Engineer: What surface does this nanobody cover?

Analyst: A largely helical face of the Required for excision 1-B domain-containing protein from Scleractinia, where aromatic and aliphatic side chains lie among polar and charged ones. The structures, and every verdict on whether binding rises, falls or holds, are computed rather than measured.

Engineer: The target sequence is: MSHKELIKQFFTLQEERVKTYRTFDSGFKEYLESAPDYDFPSYRQLVHDITQKFNKISSDVITIETNFREAGHTSIAELIRRIQLKEKEKLELTAQFQIAQQNSASDPSNESKADETTAVKLSLQKLVDLIVELLEELKYEAEDILLEDT

The starting nanobody is: QVQLVESGGGLVQAGGSLRLSCAVSGRTVSSYNSGWFRQAPGKEREFVATITSDEDITLYADSVKGRFTISRDTAKNMVFLQMNSLKIEDTALYYCAVAEDGGILLVFFQQAYDYWGQGTQVTVSS

The predicted pose of the binder on its target:
């Protein structure tokens, strides 16, 4: 696979990551709305499925990073590594957001739990903005590769 | 089968520290998401901390962040909870639990954990 095709594959994998988060968000919302008889079995199956997708995406991104690093495209490889680290932080913060959401849903009059939910959501938005900035930087670093004839 | 045994609980003054241990038998602890939960009298069991099977990601309930640390020792097949700056509201029965299956988005849910210990009591006095 050419370096141009690897860059295109990387951005396709990032699109799949966004779609996978959308699937999670919809399913967790349905889980919360199933109160008071929470449908945990459906939610567990959802998380199993999206976890497999996230793991495959990560494995494929690591392969792309390794290819660029071994080819001497160190700046591109480093940007891919930084994006991977931020995506890992995003998954952690997503987990923290879901517990805040569930705590708030189980105690709806508790203002402190609602404030926690808002604070974590703002942190998630800030992290998403950082990932977008890194993706734009990668596009600029890969510009010459994307213009190559294959 | 997999069995979990907690130890290290006891009576401690507010501001003090305790270290809980969880010995895992049957299978290697590194293949599990490992967590600590607690149940105060008259309350439901609540999430405290987890360490994931891969990458050793740690997650904490907000009420214990900065005070508690979860860790794992694969050679000893143990999970630990270091509890510092203990408060009266930390008084509870503390359970160790492990989950065979799960991504990081399941670790907060007690229903995701397949094997549980019997619990160790922590009592914090003023």
């Amino acid at each position: 696979m050419s370096h141009k095709e690897l860059i295109k594959q990387f951005f396709t994998l990032q699109e799949e990551r966004v779609k996978t988060y959308r699937t999670f968000d919809s399913g967790f919302k349905e889980y919360l709305e199933s109160a008071p008889d929470y449908d945990f079995p459906s939610y567990r199956q959802l998380v199993h499925d999206i976890t497999q997708k996230f793991n495959k995406i990560s494995s494929d991104v690591i392969t792309i990073e390794t290819n660029f690093r071994e080819a001497g495209h160190t700046s591109i490889a480093e940007l891919i590594r930084r994006i991977q680290l931020k995506e890992k932080e995003k998954l952690e913060l997503t987990a923290q957001f879901q517990i805040a959401q569930q705590n708030s849903a189980s105690d709806p009059s508790n203002e402190s739990k609602a404030d926690e939910t808002t604070a974590v959501k703002l942190s998630l938005q800030k992290l998403v903005d950082l990932i977008v900035e890194l993706l734009e930087e990668l596009k600029y670093e890969a510009e010459d590769i994307l213009l190559e004839d294959t | 089968q997999v069995q979990l045994v907690e130890s290290g609980g006891g009576l401690v003054q507010a501001g003090g520290s305790l270290r809980l241990s969880c010995a895992v038998s049957g299978r290697t602890v590194s293949s599990y998401n490992s967590g600590w939960f607690r149940q105060a009298p008259g309350k439901e069991r609540e999430f405290v901390a987890t360490i994931t099977s891969d990458e050793d990601i740690t997650l904490y309930a907000d009420s214990v962040k900065g005070r508690f640390t979860i860790s794992r020792d694969t050679a000893k097949n143990m999970v630990f909870l270091q509890m510092n700056s203990l408060k009266i509201e930390d008084t509870a029965l503390y359970y160790c639990a492990v989950a065979e299956d799960g991504g990081i988005l399941l670790v907060f849910f007690q229903q995701a954990y397949d094997y549980w210990g019997q619990g160790t009591q922590v009592t914090v006095s003023s």

Numbering is sequential along each chain, with no antibody scheme. Swaps are always in the binder, and each candidate is compared with the reference, the best design so far.

Take Ile104→Trp in CDR3, where isoleucine rests on the target's Leu91 and Glu92. Beneficial, detrimental or neutral?

Analyst: Neutral, by prediction, so the reference stands. Tryptophan keeps those partners and adds Ala95, while the binder's Ile57 loses its packing. There seems to be room for a ring here, but no net reward.

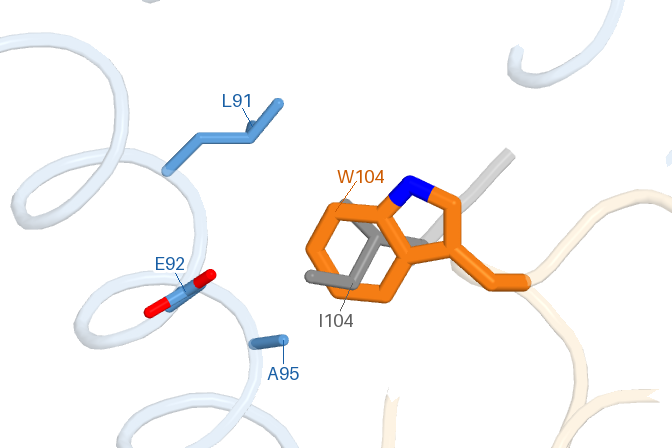
Ile104→Trp beside Leu91, Glu92 and Ala95, with the old side chain gray, the new one orange and target residues blue. The close-ups each come from a single predicted structure, whose polar contacts are dashed; only those that persist from model to model count as bonds in the text.

Engineer: CDR3's Leu106 lies against the target's Phe40, Tyr43, Arg44 and Val47. What does Leu106→Gly do to the bound state?

Analyst: It is predicted to be destabilised. Glycine only grazes Tyr43 and Val47, and the binder's neighbouring Leu105 loses some packing and a backbone hydrogen bond. Leucine probably both covers this patch and steadies the loop, so it stays.

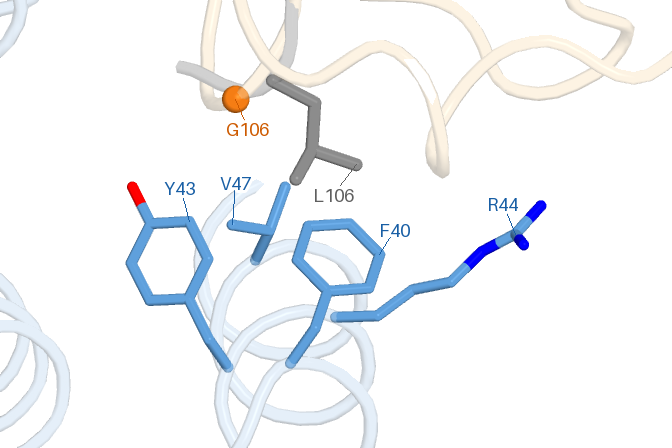
Leu106→Gly with the target's Phe40, Tyr43, Arg44 and Val47.

Engineer: Next is Leu59→Asn/Phe108→Ala/Phe109→Leu/Ala112→Leu. On the target, CDR2's Leu59 meets Ala95 and Gln96; in CDR3, Phe108 meets Gln98 and Ile99, Phe109 meets Tyr31, Phe40 and Tyr43, and Ala112 skims Phe40 and Arg44. Does this candidate bind less well?

Analyst: Yes, far less well in the prediction, with no reliable placement on the target. Removing two rings and a leucine plausibly strips too much nonpolar surface, but no single swap can be blamed.

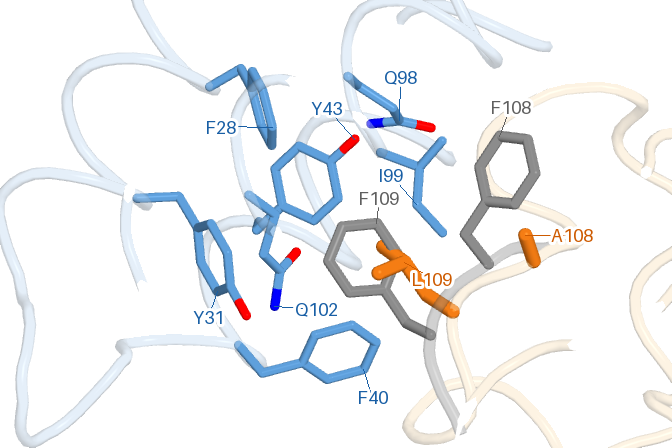
Phe109→Leu/Phe108→Ala laid onto the earlier pose, near the target's Tyr31, Phe40, Tyr43, Gln98 and Ile99.

Engineer: Does Phe109→Met alone, against those same three target aromatics, hurt binding?

Analyst: No, predicted binding is essentially unchanged, and the reference is kept. Methionine still reaches Tyr31, Phe40 and Tyr43, suggesting that a flexible nonpolar chain can stand in for the ring.

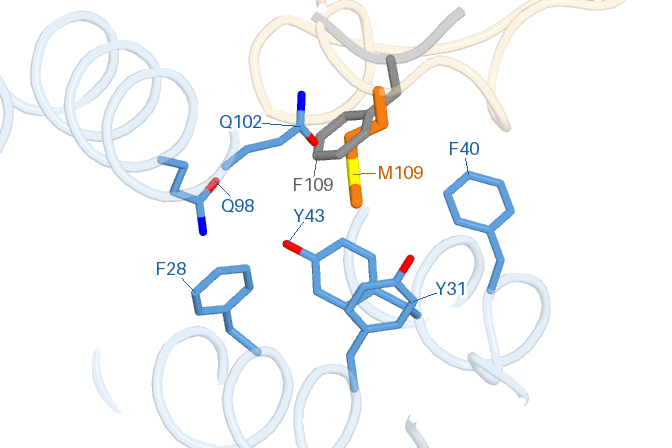
Phe109→Met among the target's Tyr31, Phe40 and Tyr43.

Engineer: CDR3's Leu105 touches the target's Phe24, Val47, Leu91, Thr94, Ala95 and Gln98, with backbone hydrogen bonds to Tyr43 and Gln98. Leu106 covers the adjoining patch. What's the binding outcome of Leu105→Val/Leu106→Asp?

Analyst: A large predicted reduction, leaving no trustworthy pose. Shortening one leucine and putting a carboxylate on a mostly greasy patch could each be costly, even with the target's Arg44 nearby.

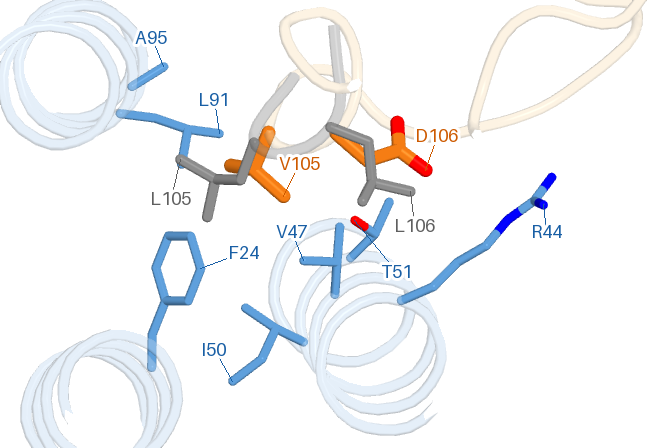
Leu105→Val/Leu106→Asp with the target's Phe24, Arg44, Val47 and Leu91.

Engineer: Back at the target's Tyr31, Phe40 and Tyr43, how would you label Phe109→His?

Analyst: Beneficial, as modelled, and it becomes the reference. Histidine keeps the aromatic partners and adds a hydrogen bond to the target's Gln102. That bond, which neither phenylalanine nor methionine makes through its side chain, is the likely advantage.

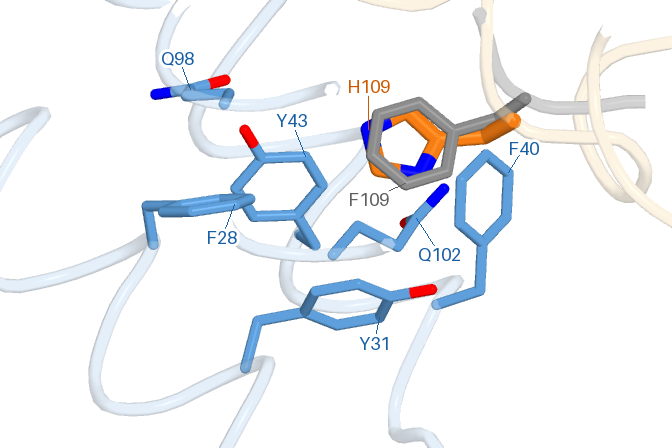
Phe109→His with the target's Tyr31, Phe40, Tyr43 and Gln102.

Engineer: Leu105 now sits against the target's Phe24, Val47 and Leu91. How does Leu105→Val alone affect the bound state?

Analyst: The model has it destabilised. Valine retains those partners and even touches Ala95, but the binder's Phe47 loses the target's Ile99, and its Phe108 loses Gln98. A shorter side chain may fill the pocket poorly and shift the fit. Leucine remains.

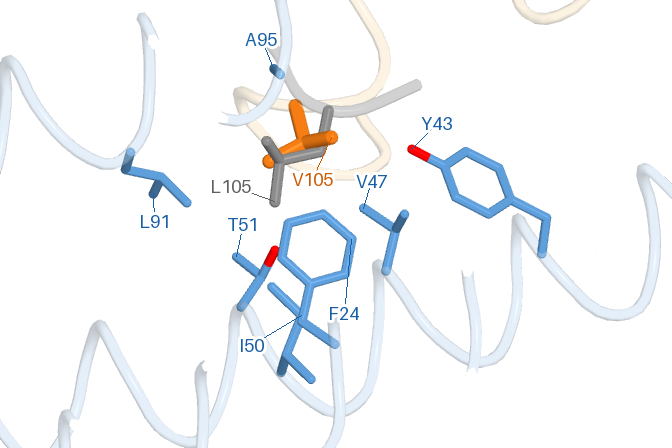
Leu105→Val near the target's Phe24, Val47, Leu91 and Ala95.

Engineer: Leu59 currently rests on the target's Ala95 and Ile99. Does Leu59→Asp bind less well?

Analyst: Yes, much less well by prediction, and no convincing complex emerges. Aspartate would probably give up water against nonpolar residues with nothing to balance its charge, and the target's Glu92 is close.

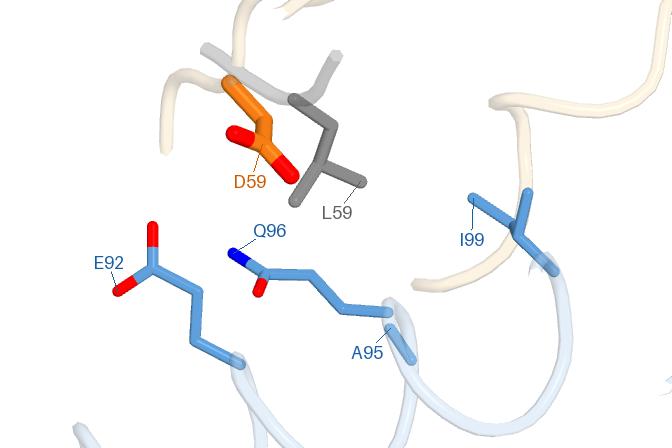
Leu59→Asp beside the target's Glu92, Ala95, Gln96 and Ile99.

Engineer: Consider Ile57→Leu/Leu59→Phe/Ile104→Asp/Leu105→Val. CDR2's Ile57 brushes the target's Glu92, Ile104 leans on it, and both leucines sit as just described. Does that hurt?

Analyst: Yes, predicted binding suffers badly, and the pose is uncertain. Valine at 105 is already unfavourable alone, and Asp104 might repel Glu92, but their shares can't be separated from the other swaps.

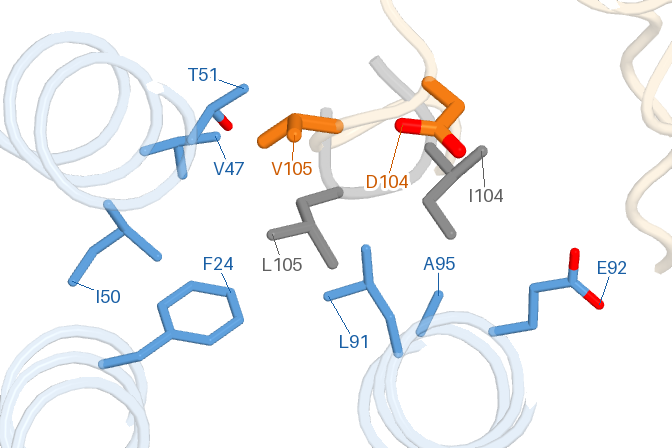
Leu105→Val/Ile104→Asp laid onto the earlier pose, near the target's Phe24, Val47, Leu91 and Glu92.

Engineer: What's the outcome of Leu105→Phe/Gln110→Arg? The leucine occupies the target's Phe24, Val47 and Leu91 pocket, while CDR3's Gln110 has no lasting partner.

Analyst: A predicted improvement, and both swaps enter the reference. Phenylalanine keeps those contacts and extends to Thr94 and Ala95, whereas arginine only skims the target's Tyr38. Fuller packing of the pocket is the likelier cause, though neither swap is tested alone.

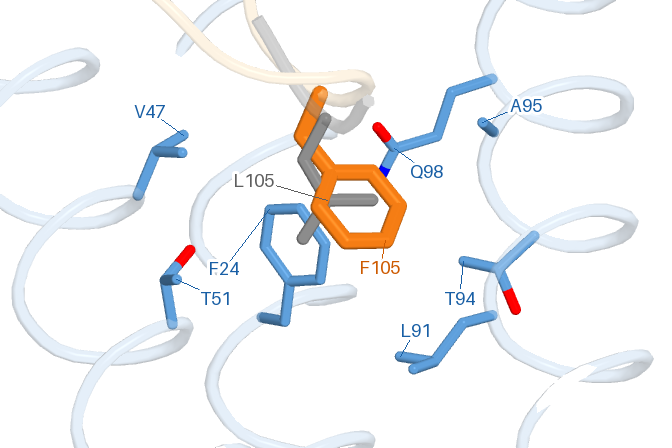
Leu105→Phe among the target's Phe24, Val47, Leu91, Thr94 and Ala95.

Engineer: CDR1's Tyr32 makes no consistent target contact. Which label fits Tyr32→Val?

Analyst: Neutral, in the computed comparison. Valine also stays clear of the target, which presumably explains the indifference. The reference keeps tyrosine.

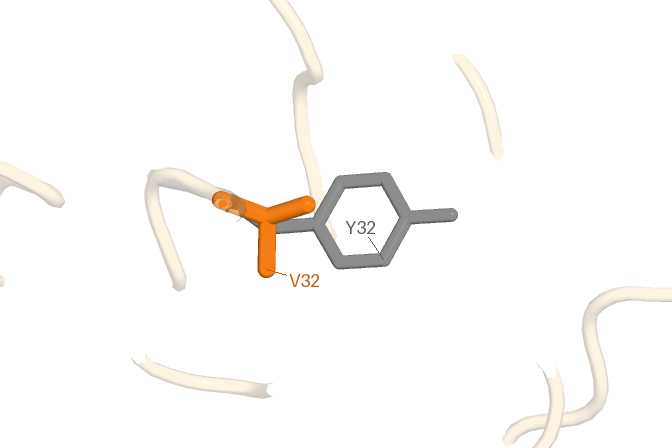
Tyr32→Val, with no target residue close enough to draw.

Engineer: CDR3's Gln111 hydrogen-bonds to the target's Tyr31 and lies against Phe40. What happens to the bound state with Gln111→Thr?

Analyst: It is expected to be destabilised, so glutamine stays. Threonine makes the same hydrogen bond and packing, and the contacts don't explain the loss.

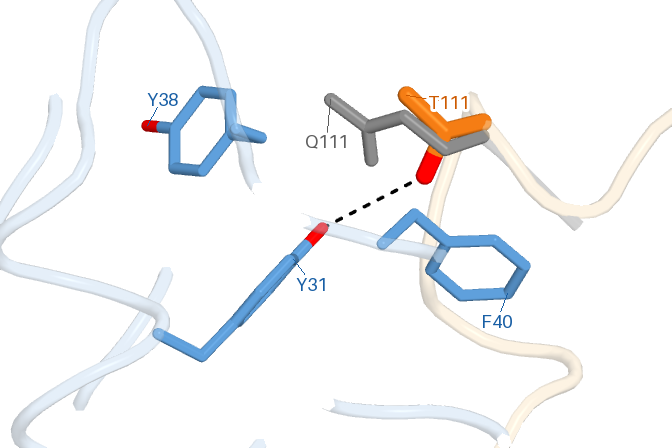
Gln111→Thr with the target's Tyr31, Tyr38 and Phe40.

Engineer: Now Leu59→Met/Leu106→Ile/Phe108→His/Ala112→Val. On the target, Leu59 touches Ile99, Leu106 its usual patch, and Ala112 Phe40. Phe108 covers Ala95, Gln98 and Ile99, with a backbone hydrogen bond to Gln102. Is binding weaker?

Analyst: Yes, it is modelled as weaker. Methionine and isoleucine preserve their contacts, but His108 holds only Ile99, Val112 hardly reaches Phe40, and the binder's His109 loses its bond to Gln102. Thinner contact around that target helix may be responsible, though the swaps are confounded.

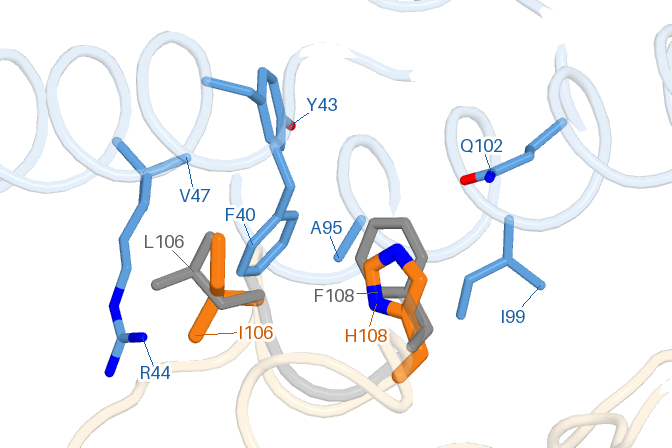
Leu106→Ile/Phe108→His with the target's Phe40, Val47, Ala95, Ile99 and Gln102.

Engineer: Does Phe105→Tyr/Leu106→Phe/Gln111→Asn/Ala112→Leu hurt? Phe105 fills the pocket at the target's Phe24, the other three all touch its Phe40, and Gln111 also bonds to its Tyr31.

Analyst: Yes, severely in the prediction, which finds no dependable binding arrangement. Three side chains grow at once, so crowding is plausible, but without a pose that is conjecture.

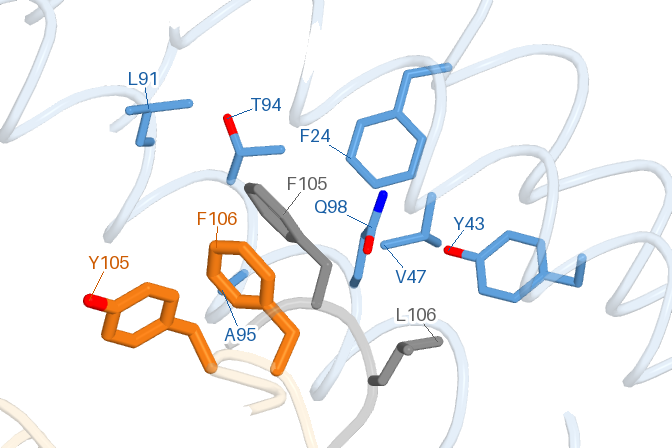
Phe105→Tyr/Leu106→Phe laid onto the earlier pose, near the target's Phe24, Tyr43, Val47 and Leu91.

Engineer: And the outcome of Phe105→Tyr/Phe108→Trp/Arg110→Leu/Gln111→Leu? These start, respectively, in the target's Phe24 pocket, over its Ala95, Gln98 and Ile99, just touching Tyr38, and against Tyr31 and Phe40.

Analyst: A large predicted reduction. Tyr105 hydrogen-bonds to the backbone of the target's Leu91, and Trp108 reaches Phe28 but leaves Ala95. Leu110 finds no stable partner, Leu111 cannot keep the Tyr31 bond, and the binder's His109 trades Gln102 for Tyr31. The larger rings may disturb the fit, but none of these swaps is isolated.

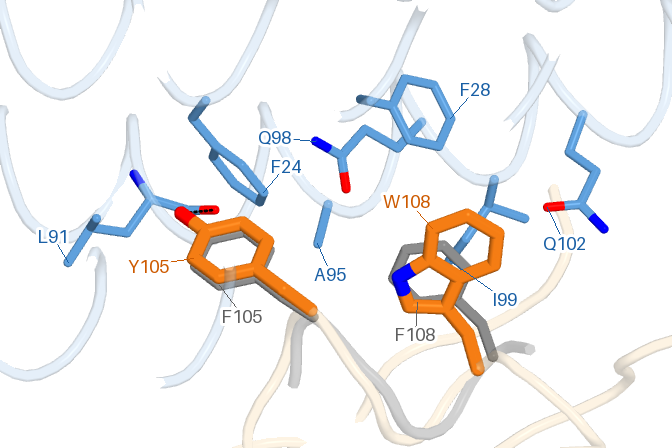
Phe105→Tyr/Phe108→Trp with the target's Phe24, Phe28, Leu91, Ile99 and Gln102.

Engineer: Ser53→Ala/Glu55→Asp/Asp56→Gly/Val107→Ser changes three CDR2 residues and one in CDR3, none in regular contact with the target. Which label?

Analyst: Beneficial, by prediction, and all four join the reference. The new residues make no steady contact either. However, the binder's Ile57 gains the target's Glu92, Leu59 gains Ala95, and framework Lys65 forms a salt bridge with Glu116, while two other salt bridges and a hydrogen bond disappear. The loops may settle differently; no one swap can claim the gain.

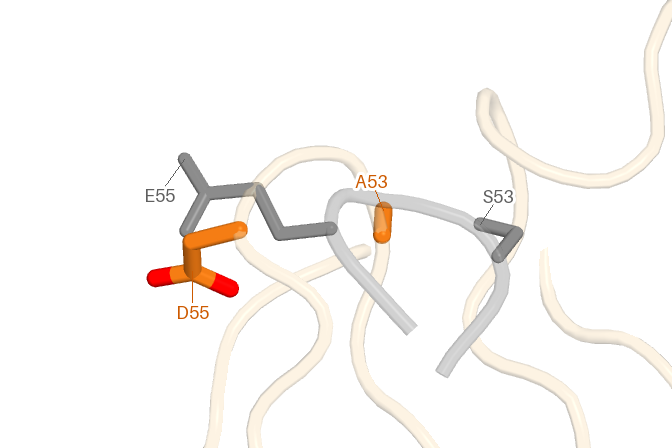
Ser53→Ala/Glu55→Asp, with no target residue near enough to show.

Engineer: Phe105 contacts the target's Phe24, Val47, Leu91, Thr94 and Ala95. What does Phe105→His do to the bound state?

Analyst: It is computed to be destabilised. Histidine bonds to Leu91's backbone but lets go of Val47 and Thr94, and the binder's Lys65 salt bridge is lost. In this pocket, a hydrogen bond apparently doesn't repay lost nonpolar packing. Phenylalanine stays.

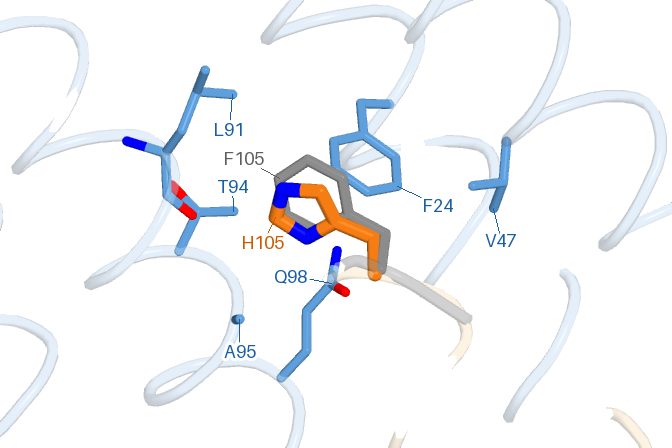
Phe105→His among the target's Phe24, Val47, Leu91, Thr94 and Ala95.

Engineer: Ile57 rests on the target's Glu92, and Leu106 on its Phe40, Arg44 and Val47. Does Ile57→Asp/Leu106→Phe bind less well?

Analyst: Yes, less well as predicted. Phenylalanine keeps leucine's partners, but aspartate leaves Glu92, perhaps through charge repulsion, and the Lys65 salt bridge goes. Either swap could contribute, and neither is adopted.

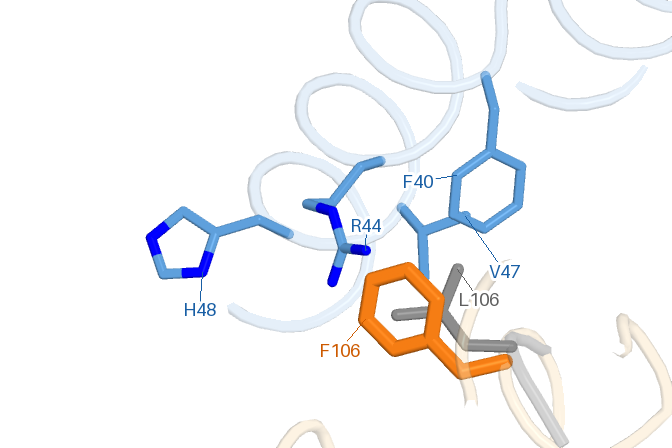
Leu106→Phe beside the target's Phe40, Arg44, Val47 and His48.

Engineer: Which design comes out best overall?

Analyst: The one carrying Ser53→Ala/Glu55→Asp/Asp56→Gly/Leu105→Phe/Val107→Ser/Phe109→His/Gln110→Arg. It is predicted to bind far better than the start, with a confidently modelled interface.

Its sequence is: QVQLVESGGGLVQAGGSLRLSCAVSGRTVSSYNSGWFRQAPGKEREFVATITADDGITLYADSVKGRFTISRDTAKNMVFLQMNSLKIEDTALYYCAVAEDGGIFLSFHRQAYDYWGQGTQVTVSS

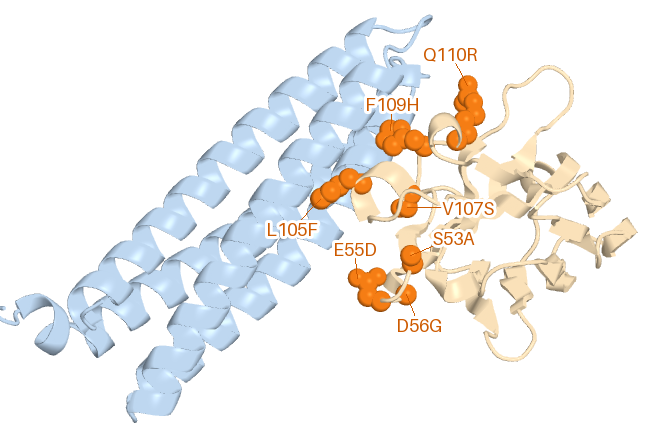
The whole final complex, target pale blue and binder pale orange, with side chains that differ from the start as orange spheres.

Engineer: So what does this target want from a binder?

Analyst: The predictions favour a mostly nonpolar CDR3 core. That means phenylalanine at binder position 105 for the target's Phe24, Val47 and Leu91 pocket, and leucine at 106 over Phe40, Arg44 and Val47. Phe108 covers Ala95, Gln98 and Ile99, though it is never varied alone. At 109, histidine suits the target's aromatic cluster while bonding to Gln102, and 111 prefers glutamine to threonine.

Around that core, the binder's Leu59 and Phe47 supply nonpolar cover for the target's Ile99, and its Asp101 and Lys65 pair with the target's Arg44 and Glu116. Binder positions 32 and 104 tolerate the single swaps tried.

The predictions argue against valine or histidine at 105, glycine at 106 and aspartate at 59. Combinations that put aspartate at 57, 104 or 106, or enlarge several core side chains together, also fare poorly.